# Reading side-chain swaps in a nanobody against a plasmid stabilization protein

The target is a bacterial plasmid stabilization system protein.

Target sequence: MYAIVVHRRAARYLRKLPQDQQVKIKHVLAQMKNGPLGLSGIKSMVGDWAGYRRIRVGNVRIIFWIDELKNVVYVDHIGPRGDVYKDKT

Starting nanobody, numbered sequentially along its chain: EVQLVESGGGLVQAGGSLRLSCAASGFTVDDYMMGWYRQAPGKQRVVVASIFPGGGTNYPDSVKGRFTISRDNAKNTVYLQMNSLKPEDTAVYYCAKYVFSDTGYFYHWGQGTQVTVSS

Backbone model:
């Protein structure tokens, strides 16, 4: 069974979503406890970003990585599909 | 604002060691995937080490066992320990912060530090 660690930025975004979307996302995260790679719809990221995975839940994308030695899923980012934050300050 | 400042490069003989430092400001280094890249003259910039927020690391076969990425969260600094250096390791080395978005992937880069390995 995997532990799920949600980064504070991902948790903050999740809390701002409508309650029905929060429930859907929390359900997906709970399913990851039984083996995240068993879920359908997971896609591996490639190139320099290899090791990260992503899954779409409605209009929301979850980006995570898995530490198989510790059996931990690290949820790094939850965000909208669409506009991106600028990477300039 | 995000800034990444590399240091520790220099001239070293083959077989030697160097430790590069990347001092970060505007974010905390344990919150993002961080990487070291290198670019030799006329070649593309390529990754040589990366470290995940939770501490997992990746290395290409060309440097595995010789290079080690680490970080010191108290100093907000990422390191690259380079051992058993070879002339083919000569390049400008860049620190990178990885940034996710829903439509793309972005990097913040440092200015680079030159590493020259003489035979």
């Amino acid at each position: 069974m995997y532990a799920i660690v949600v980064h504070r930025r991902a948790a903050r975004y999740l809390r701002k979503l409508p309650q029905d979307q929060q429930v859907k996302i929390k359900h997906v995260l709970a399913q990851m406890k039984n083996g995240p790679l068993g879920l359908s719809g997971i896609k591996s990221m490639v190139g320099d970003w290899a090791g990260y995975r992503r899954i779409r839940v409605g209009n929301v994308r979850i980006i995570f990585w898995i530490d198989e030695l510790k059996n931990v899923v690290y949820v790094d980012h939850i965000g909208p599909r669409g506009d991106v934050y600028k990477d300039k300050t | 604002e995000v800034q990444l400042v590399e240091s520790g490069g220099g001239l070293v003989q083959a077989g030697g060691s160097l430790r590069l430092s990347c001092a970060a400001s505007g974010f905390t280094v344990d919150d993002y995937m961080m990487g070291w890249y290198r670019q030799a003259p006329g070649k593309q910039r390529v990754v040589v080490a990366s470290i995940f927020p939770g501490g997992g690391t990746n290395y290409p076969d060309s440097v595995k066992g010789r290079f080690t990425i680490s970080r010191d969260n108290a100093k907000n600094t990422v390191y690259l320990q380079m051992n058993s250096l070879k002339p083919e390791d000569t390049a400008v080395y860049y620190c990178a912060k990885y940034v996710f978005s829903d439509t793309g992937y972005f990097y913040h880069w440092g200015q680079g530090t030159q590493v020259t390995v003489s035979s």

All structures and effects on binding here are computed estimates, untested by experiment.

## D31S + Y98I

Problem: Can you tell whether D31S + Y98I damages the interface?

Solution: Yes, predicted binding suffers greatly. In the starting binder, Asp31 of CDR1 hydrogen-bonds to target His7 and forms a salt bridge with target Arg8, while Tyr98 of CDR3 rests against target Asp48 and Trp49. Serine removes the charge and isoleucine the ring. Either may matter, but the variant cannot be placed reliably.

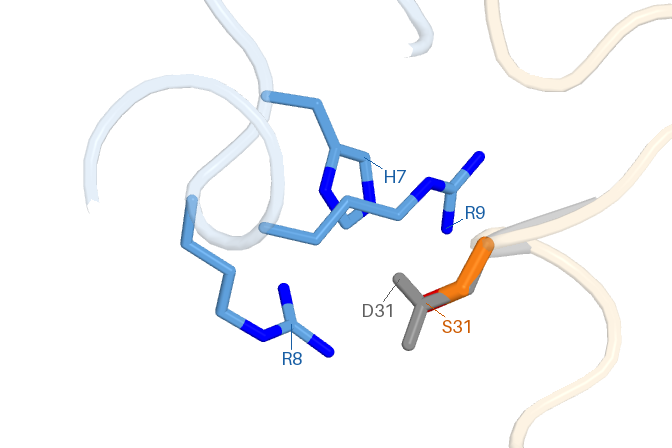
D31S laid onto the earlier pose, with the old side chain gray, the new one orange, and target His7, Arg8 and Arg9 blue. The close-ups each come from a single predicted structure, whose polar contacts are dashed; only those that persist from model to model count as bonds in the text.

## D31Y + Y107Q

Problem: How does predicted affinity change with D31Y + Y107Q?

Solution: Predicted affinity falls. Binder position 31 again loses its charge, and CDR3 gives up Tyr107, which hydrogen-bonds to target Asp48 and Trp49. The new contacts are uncertain, and neither swap can be blamed alone.

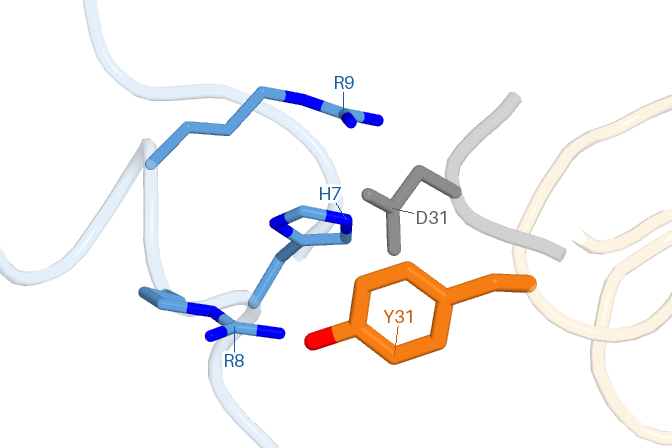
D31Y beside target His7, Arg8 and Arg9.

## Y98F + T103E

Problem: Would Y98F + T103E bind less well than the running best?

Solution: Yes, it is predicted to bind less well. Binder Tyr98 loses only its hydroxyl, while binder Thr103, a CDR3 residue grazing target Val84, becomes acidic. With no dependable model of the complex, the cause stays open.

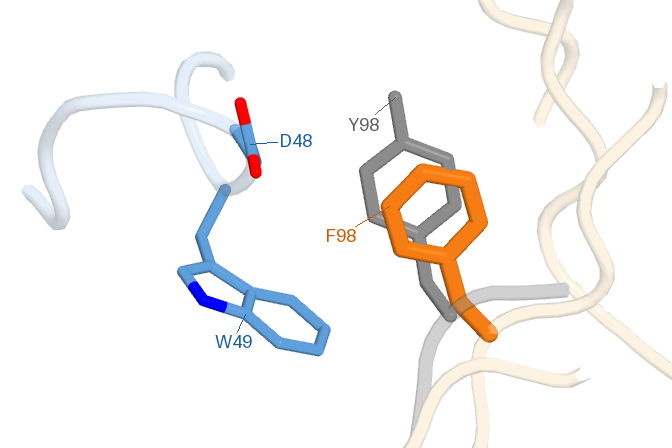
Y98F beside target Asp48 and Trp49.

## G55V + F100W

Problem: Does G55V + F100W damage binding?

Solution: It does; modelled binding suffers badly. Binder Phe100 in CDR3 nestles among target Met45, Trp49, Tyr52, Ile63 and His77. Tryptophan may fit this largely hydrophobic pocket poorly, though its placement is unresolved. Valine also restricts the CDR2 backbone at binder Gly55, which only brushes target Trp65.

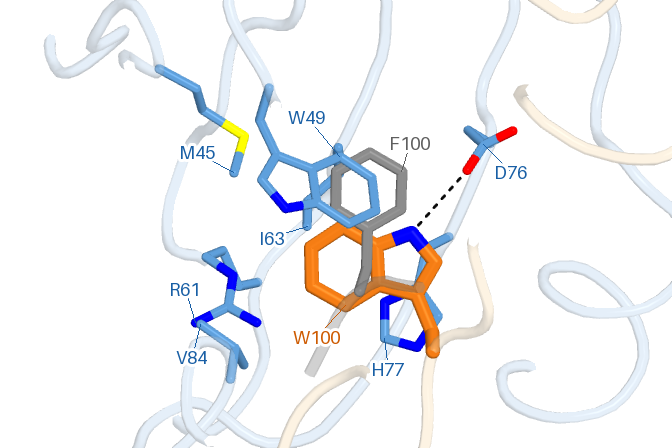
F100W among target Met45, Trp49, Ile63 and His77.

## M33I + Y107L

Problem: Would M33I + Y107L be a gain or a loss for binding?

Solution: A large predicted loss. Binder Met33 in CDR1 lies against target Tyr52, and branched isoleucine may adapt less readily there. Leucine cannot make the side-chain hydrogen bonds of binder Tyr107. Both explanations are inferences, since no trustworthy pose emerges.

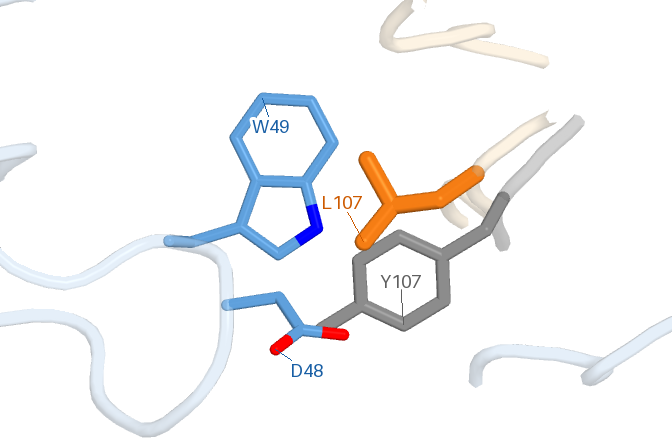
Y107L beside target Asp48 and Trp49.

## Y98I + Y105F

Problem: Can you say whether Y98I + Y105F harms the interface?

Solution: Yes, binding is expected to suffer. Both binder tyrosines touch target Trp49, and the one at CDR3 position 105 also meets target Met45. The swaps remove a ring and both hydroxyls from this patch, but how the replacements sit is unclear.

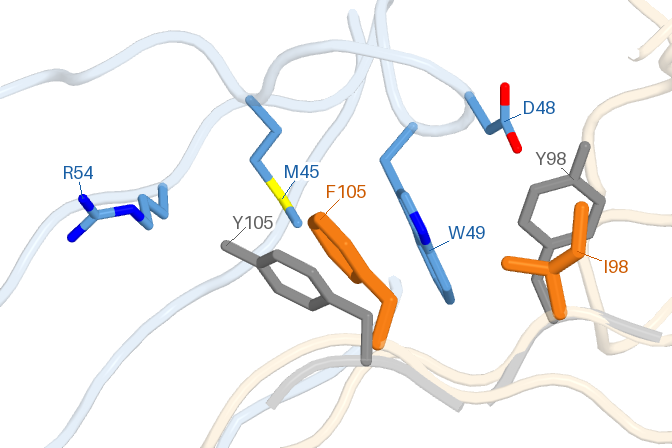
Y98I + Y105F laid onto the earlier pose, near target Met45, Asp48 and Trp49.

## Y98F + F106Y

Problem: What happens to predicted affinity with Y98F + F106Y?

Solution: Predicted affinity drops. Binder Phe106 in CDR3 only skims target Trp49 and Asp87, and the variant has no reliable pose. Both designs containing Y98F lose ground, which casts suspicion on that swap without isolating it.

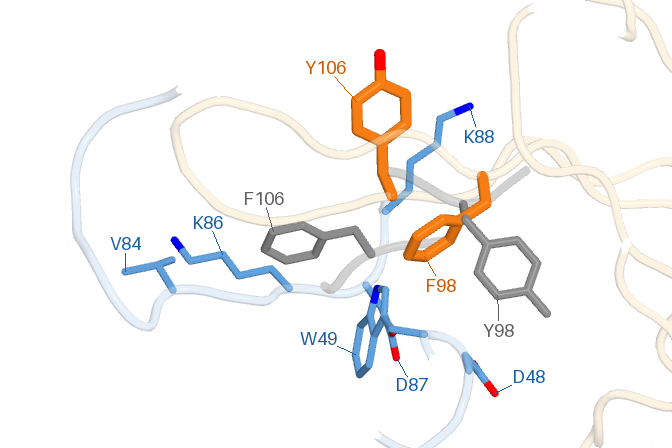
Y98F + F106Y near target Asp48, Trp49 and Asp87.

## Y98K + V99A

Problem: Would Y98K + V99A bind less well than the running best?

Solution: No, about as well in the prediction. Binder Lys98 still lies against target Asp48 and Trp49 and adds a hydrogen bond to the Asp48 backbone. Its long chain and polar tip may stand in for tyrosine's ring and hydroxyl. Binder Ala99, like the valine before it, hardly reaches target Trp49. The starting design remains the running best.

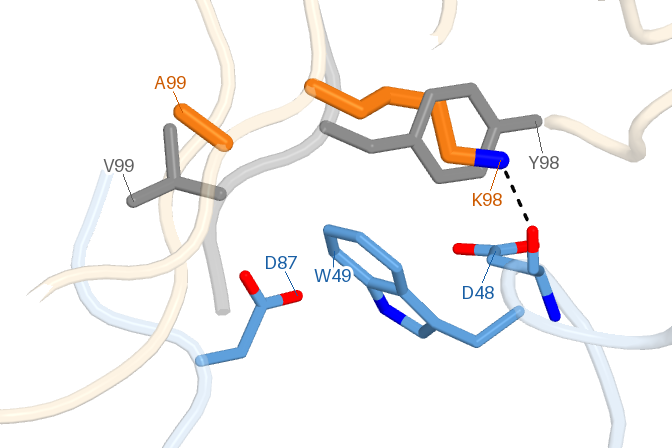
Y98K + V99A near target Asp48, Trp49 and Asp87.

## G55F + D102V

Problem: Does G55F + D102V impair binding?

Solution: It does; computed binding weakens. Binder Asp102 in CDR3 leans on target Pro80. Valine might seem a natural partner for proline, but it arrives with a bulky replacement for binder Gly55. The resulting geometry is too uncertain to explain the loss.

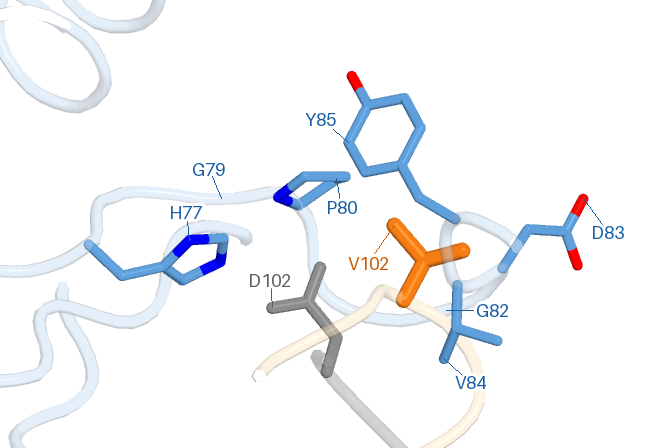
D102V laid onto the earlier pose, near target Gly79, Pro80 and Val84.

## M33V + F100L

Problem: Is M33V + F100L a gain or a loss?

Solution: A large loss in predicted binding. Valine shortens the binder side chain facing target Tyr52, while leucine replaces the ring of binder Phe100. No firm pose is available, but losses with both larger and smaller residues suggest the pocket prefers phenylalanine. The accompanying swaps could also be responsible.

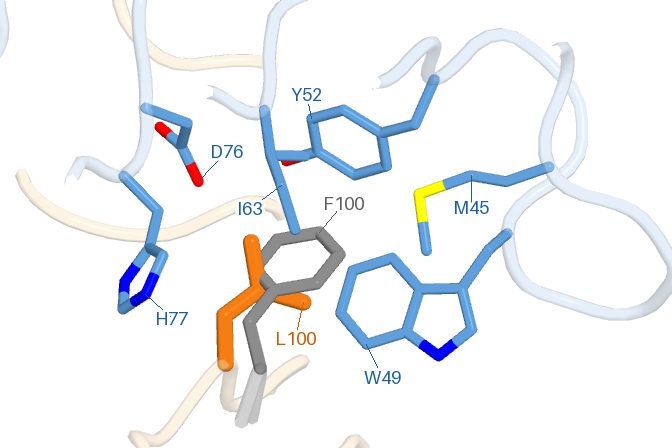
F100L among target Met45, Trp49, Tyr52 and Ile63.

## F52V + T103D

Problem: Can you tell whether F52V + T103D damages the interface?

Solution: Yes, modelled binding suffers severely. Binder Phe52 in CDR2 covers target Gly51, Tyr52 and Trp65. Valine may be too short to reach those rings, although the new arrangement is unknown and the added charge at binder position 103 may contribute.

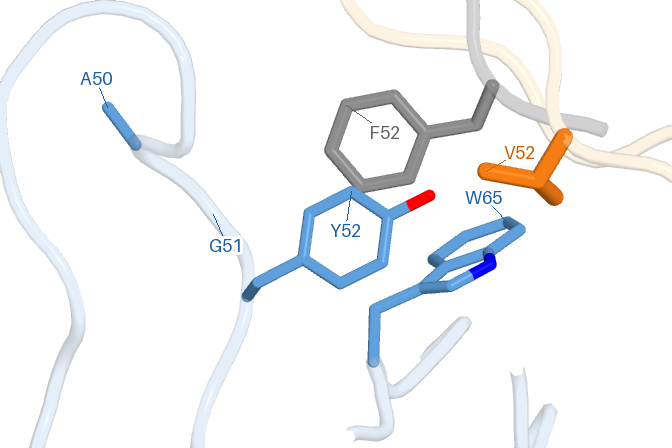
F52V beside target Gly51, Tyr52 and Trp65.

## F52G + S101A

Problem: How does predicted affinity respond to F52G + S101A?

Solution: Predicted affinity falls steeply. Glycine removes the whole side chain of binder Phe52, whereas binder Ser101 in CDR3 has only a glancing contact with target Arg61 to lose. Lost packing is a plausible cause, with no reliable structure to confirm it.

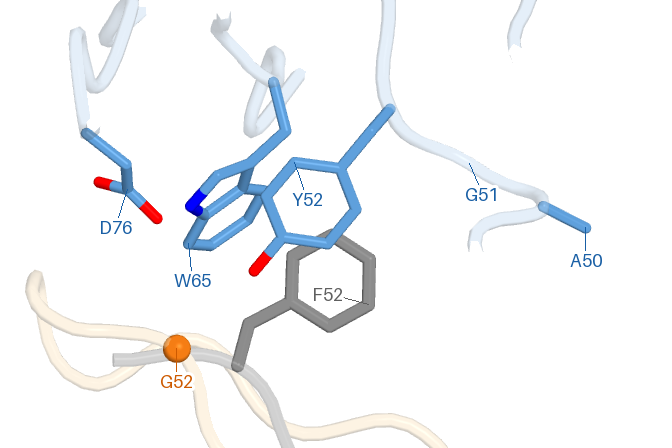
F52G beside target Gly51, Tyr52 and Trp65.

## Y105D + Y107I

Problem: Would Y105D + Y107I bind less well than the running best?

Solution: No, it is predicted to bind better. Binder Asp105 gives up target Met45, keeps Trp49 and forms a salt bridge with target Arg61. Binder Ile107 loses the tyrosine's hydrogen bonds but fits against target Asp48 and Trp49.

The backbone at binder positions 105, 107 and 109 also pairs with the target's tail at Val84, Lys86 and Lys88. Charge matching and backbone pairing may both help. The two swaps enter the running best.

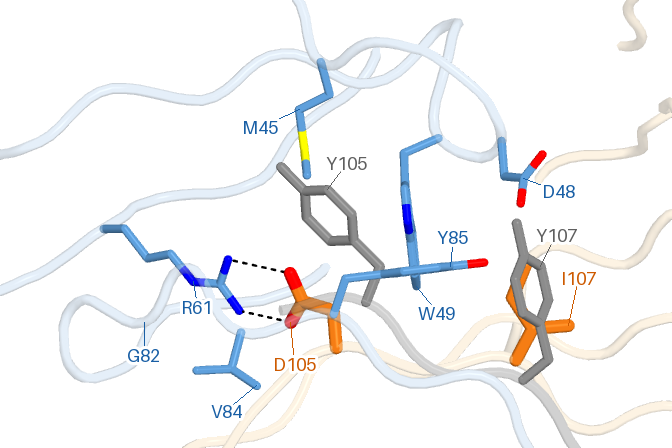
Y105D + Y107I near target Asp48, Trp49, Arg61 and Val84.

## D102M + I107L

Problem: Does D102M + I107L damage binding?

Solution: It does; predicted binding suffers. Binder Met102 keeps the contact with target Pro80. Binder Leu107 still meets target Asp48 and Trp49 but no longer Tyr85, and the backbone bonds from binder positions 105 and 107 to the tail disappear. Binder Asp31 also loses its backbone hydrogen bond to target Arg9.

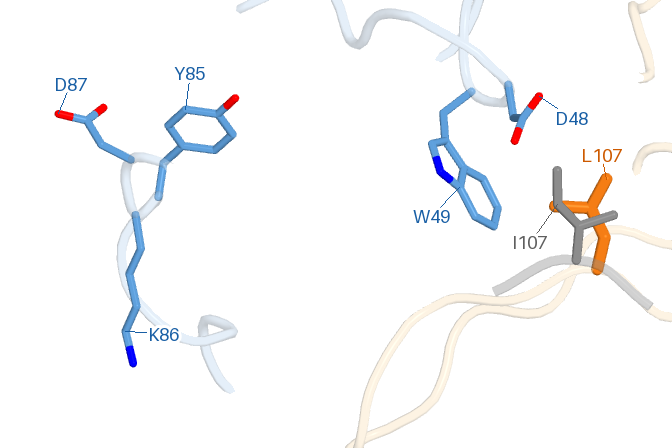
I107L near target Asp48, Trp49, Tyr85 and Lys86.

## M33P + F52K

Problem: Would M33P + F52K be a gain or a loss?

Solution: Neither, by prediction. Binder Pro33 still touches target Tyr52, and binder Lys52 retains target Tyr52 and Trp65 while losing Gly51. Lysine's long chain may supply packing that valine and glycine cannot. Elsewhere, new contacts with target His7 and Arg61 may offset reduced contact with the tail. The running best is unchanged.

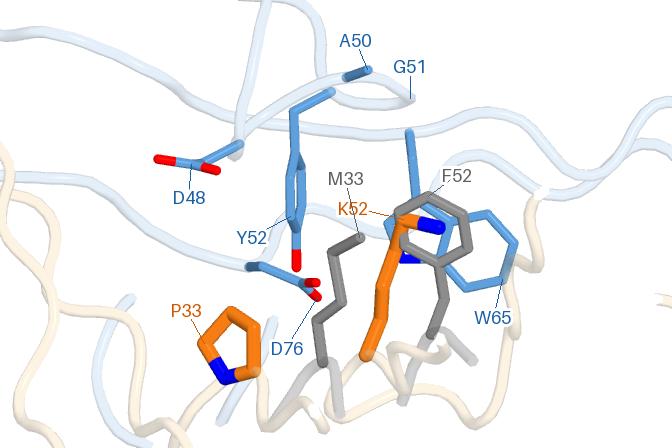
M33P + F52K near target Gly51, Tyr52 and Trp65.

## F106Q + I107L

Problem: Can you judge whether F106Q + I107L harms the interface?

Solution: Yes, binding is expected to suffer greatly. In the running best, binder Phe106 lies along target Lys86 and Lys88, and glutamine removes that aromatic surface. The variant cannot be positioned with confidence. Every design with leucine at binder position 107 fares poorly, hinting that shape matters there beyond hydrophobicity.

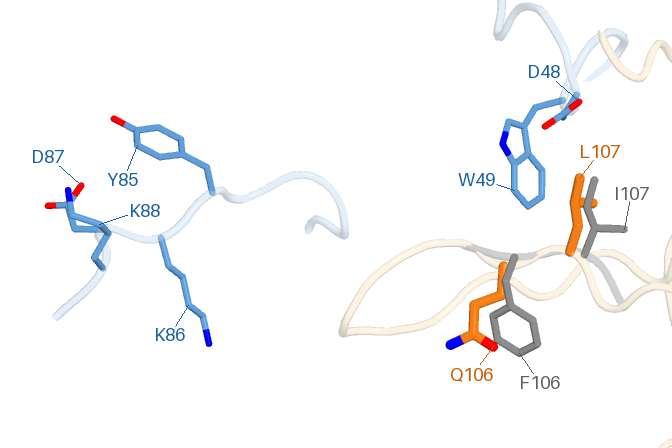
F106Q + I107L near target Trp49, Lys86 and Lys88.

## P53L + V99T

Problem: What does P53L + V99T do to predicted affinity?

Solution: Predicted affinity rises. Binder Pro53 in CDR2 scarcely reaches the target, whereas Leu53 settles against target Tyr74 and Asp76. Binder Thr99 remains marginal beside target Trp49. Binder Ser101 gains a backbone hydrogen bond to target Arg61, while binder Asp105 loses its bonds to the tail. Leucine's reach may help, but the gain belongs to the pair, and both carry forward.

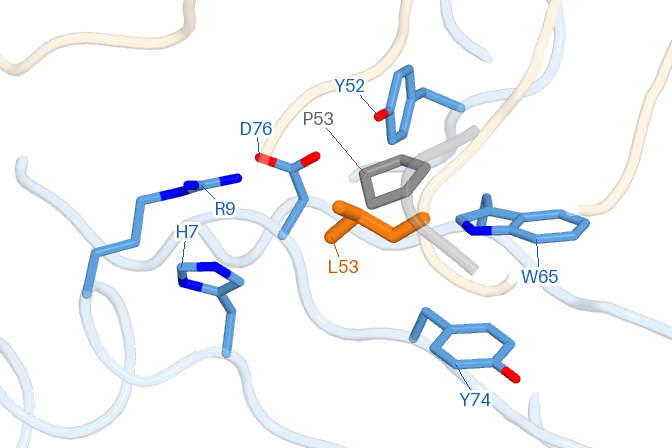
P53L near target His7, Tyr74 and Asp76.

## M33R + G55N

Problem: Would M33R + G55N bind less well than the running best?

Solution: No, it is predicted to bind far better. Binder Arg33 preserves the packing against target Tyr52 and adds a hydrogen bond to the backbone of target Ala50, a job suited to its long stem and polar head. Binder position 55 makes no lasting contact before or after, and binder Tyr98 loses touch with target Asp48. The contacts point toward arginine, though it is never tested alone. Both swaps are kept.

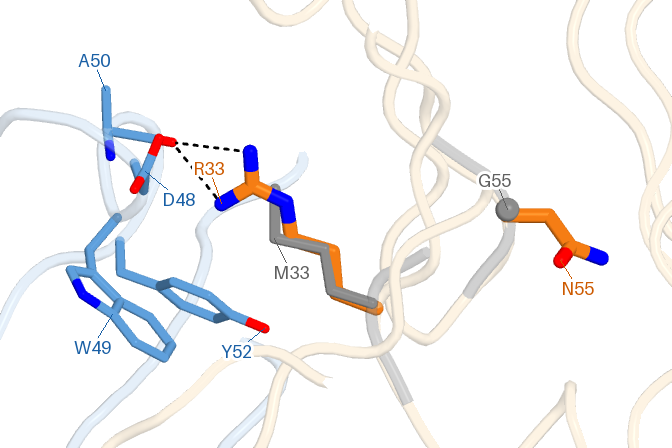
M33R + G55N with target Asp48, Trp49, Ala50 and Tyr52.

## Y98S + F100H

Problem: Does Y98S + F100H damage binding?

Solution: It does; computed binding suffers heavily. Binder Ser98 still touches target Trp49, with a much smaller side chain. Binder His100 stays in the pocket but loses target Met45 and Asp76, and its polar ring may suit these surroundings less well. A new hydrogen bond from binder Arg33 to the backbone of target Asp48 does not rescue the design.

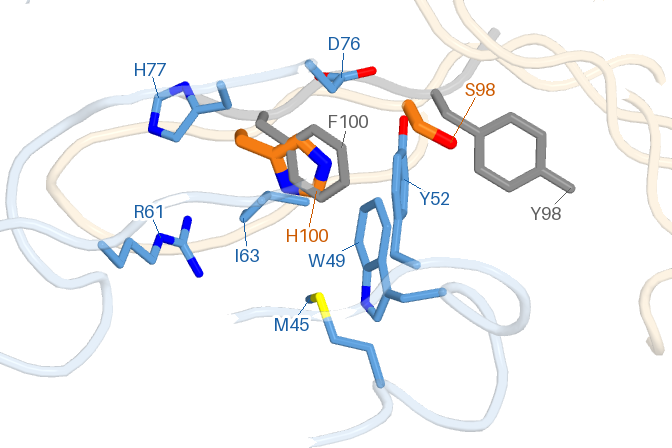
Y98S + F100H among target Met45, Trp49, Tyr52 and Asp76.

## What this target wants from a binder

The best design overall carries M33R + P53L + G55N + V99T + Y105D + Y107I. It is predicted to bind far better than the start, with a confidently modelled interface.

Final sequence: EVQLVESGGGLVQAGGSLRLSCAASGFTVDDYRMGWYRQAPGKQRVVVASIFLGNGTNYPDSVKGRFTISRDNAKNTVYLQMNSLKPEDTAVYYCAKYTFSDTGDFIHWGQGTQVTVSS

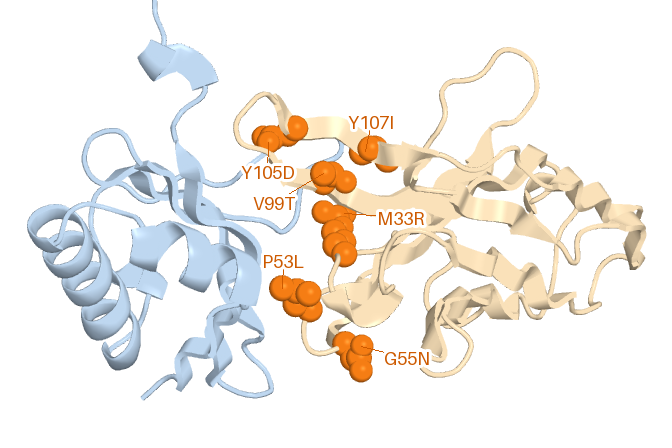
The final complex, with the target pale blue, the binder pale orange and the changed side chains as orange spheres.

The predictions favor phenylalanine at binder position 100, in the pocket around target Trp49, Tyr52 and Ile63, and a side chain at binder position 52 large enough to cover target Tyr52 and Trp65. Binder Leu53 extends this packing to target His7, Tyr74 and Asp76. Beside target Trp49, they favor binder Ile107, introduced together with Asp105, and a long, polar-tipped residue at position 98.

Around that core, the favored design pairs binder Asp31 with target His7 and Arg8, binder Asp105 with target Arg61, binder Arg33 with the backbone of target Ala50, and the binder's framework Tyr37 with target Asp48. Backbone pairing with the target's tail appears dispensable, since the final interface lacks it.

The predictions argue against removing the charge at binder position 31, placing isoleucine or valine at 33, shrinking 52 sharply, replacing Phe100 or using leucine at 107. Because every swap comes with a partner, each of these preferences remains an inference.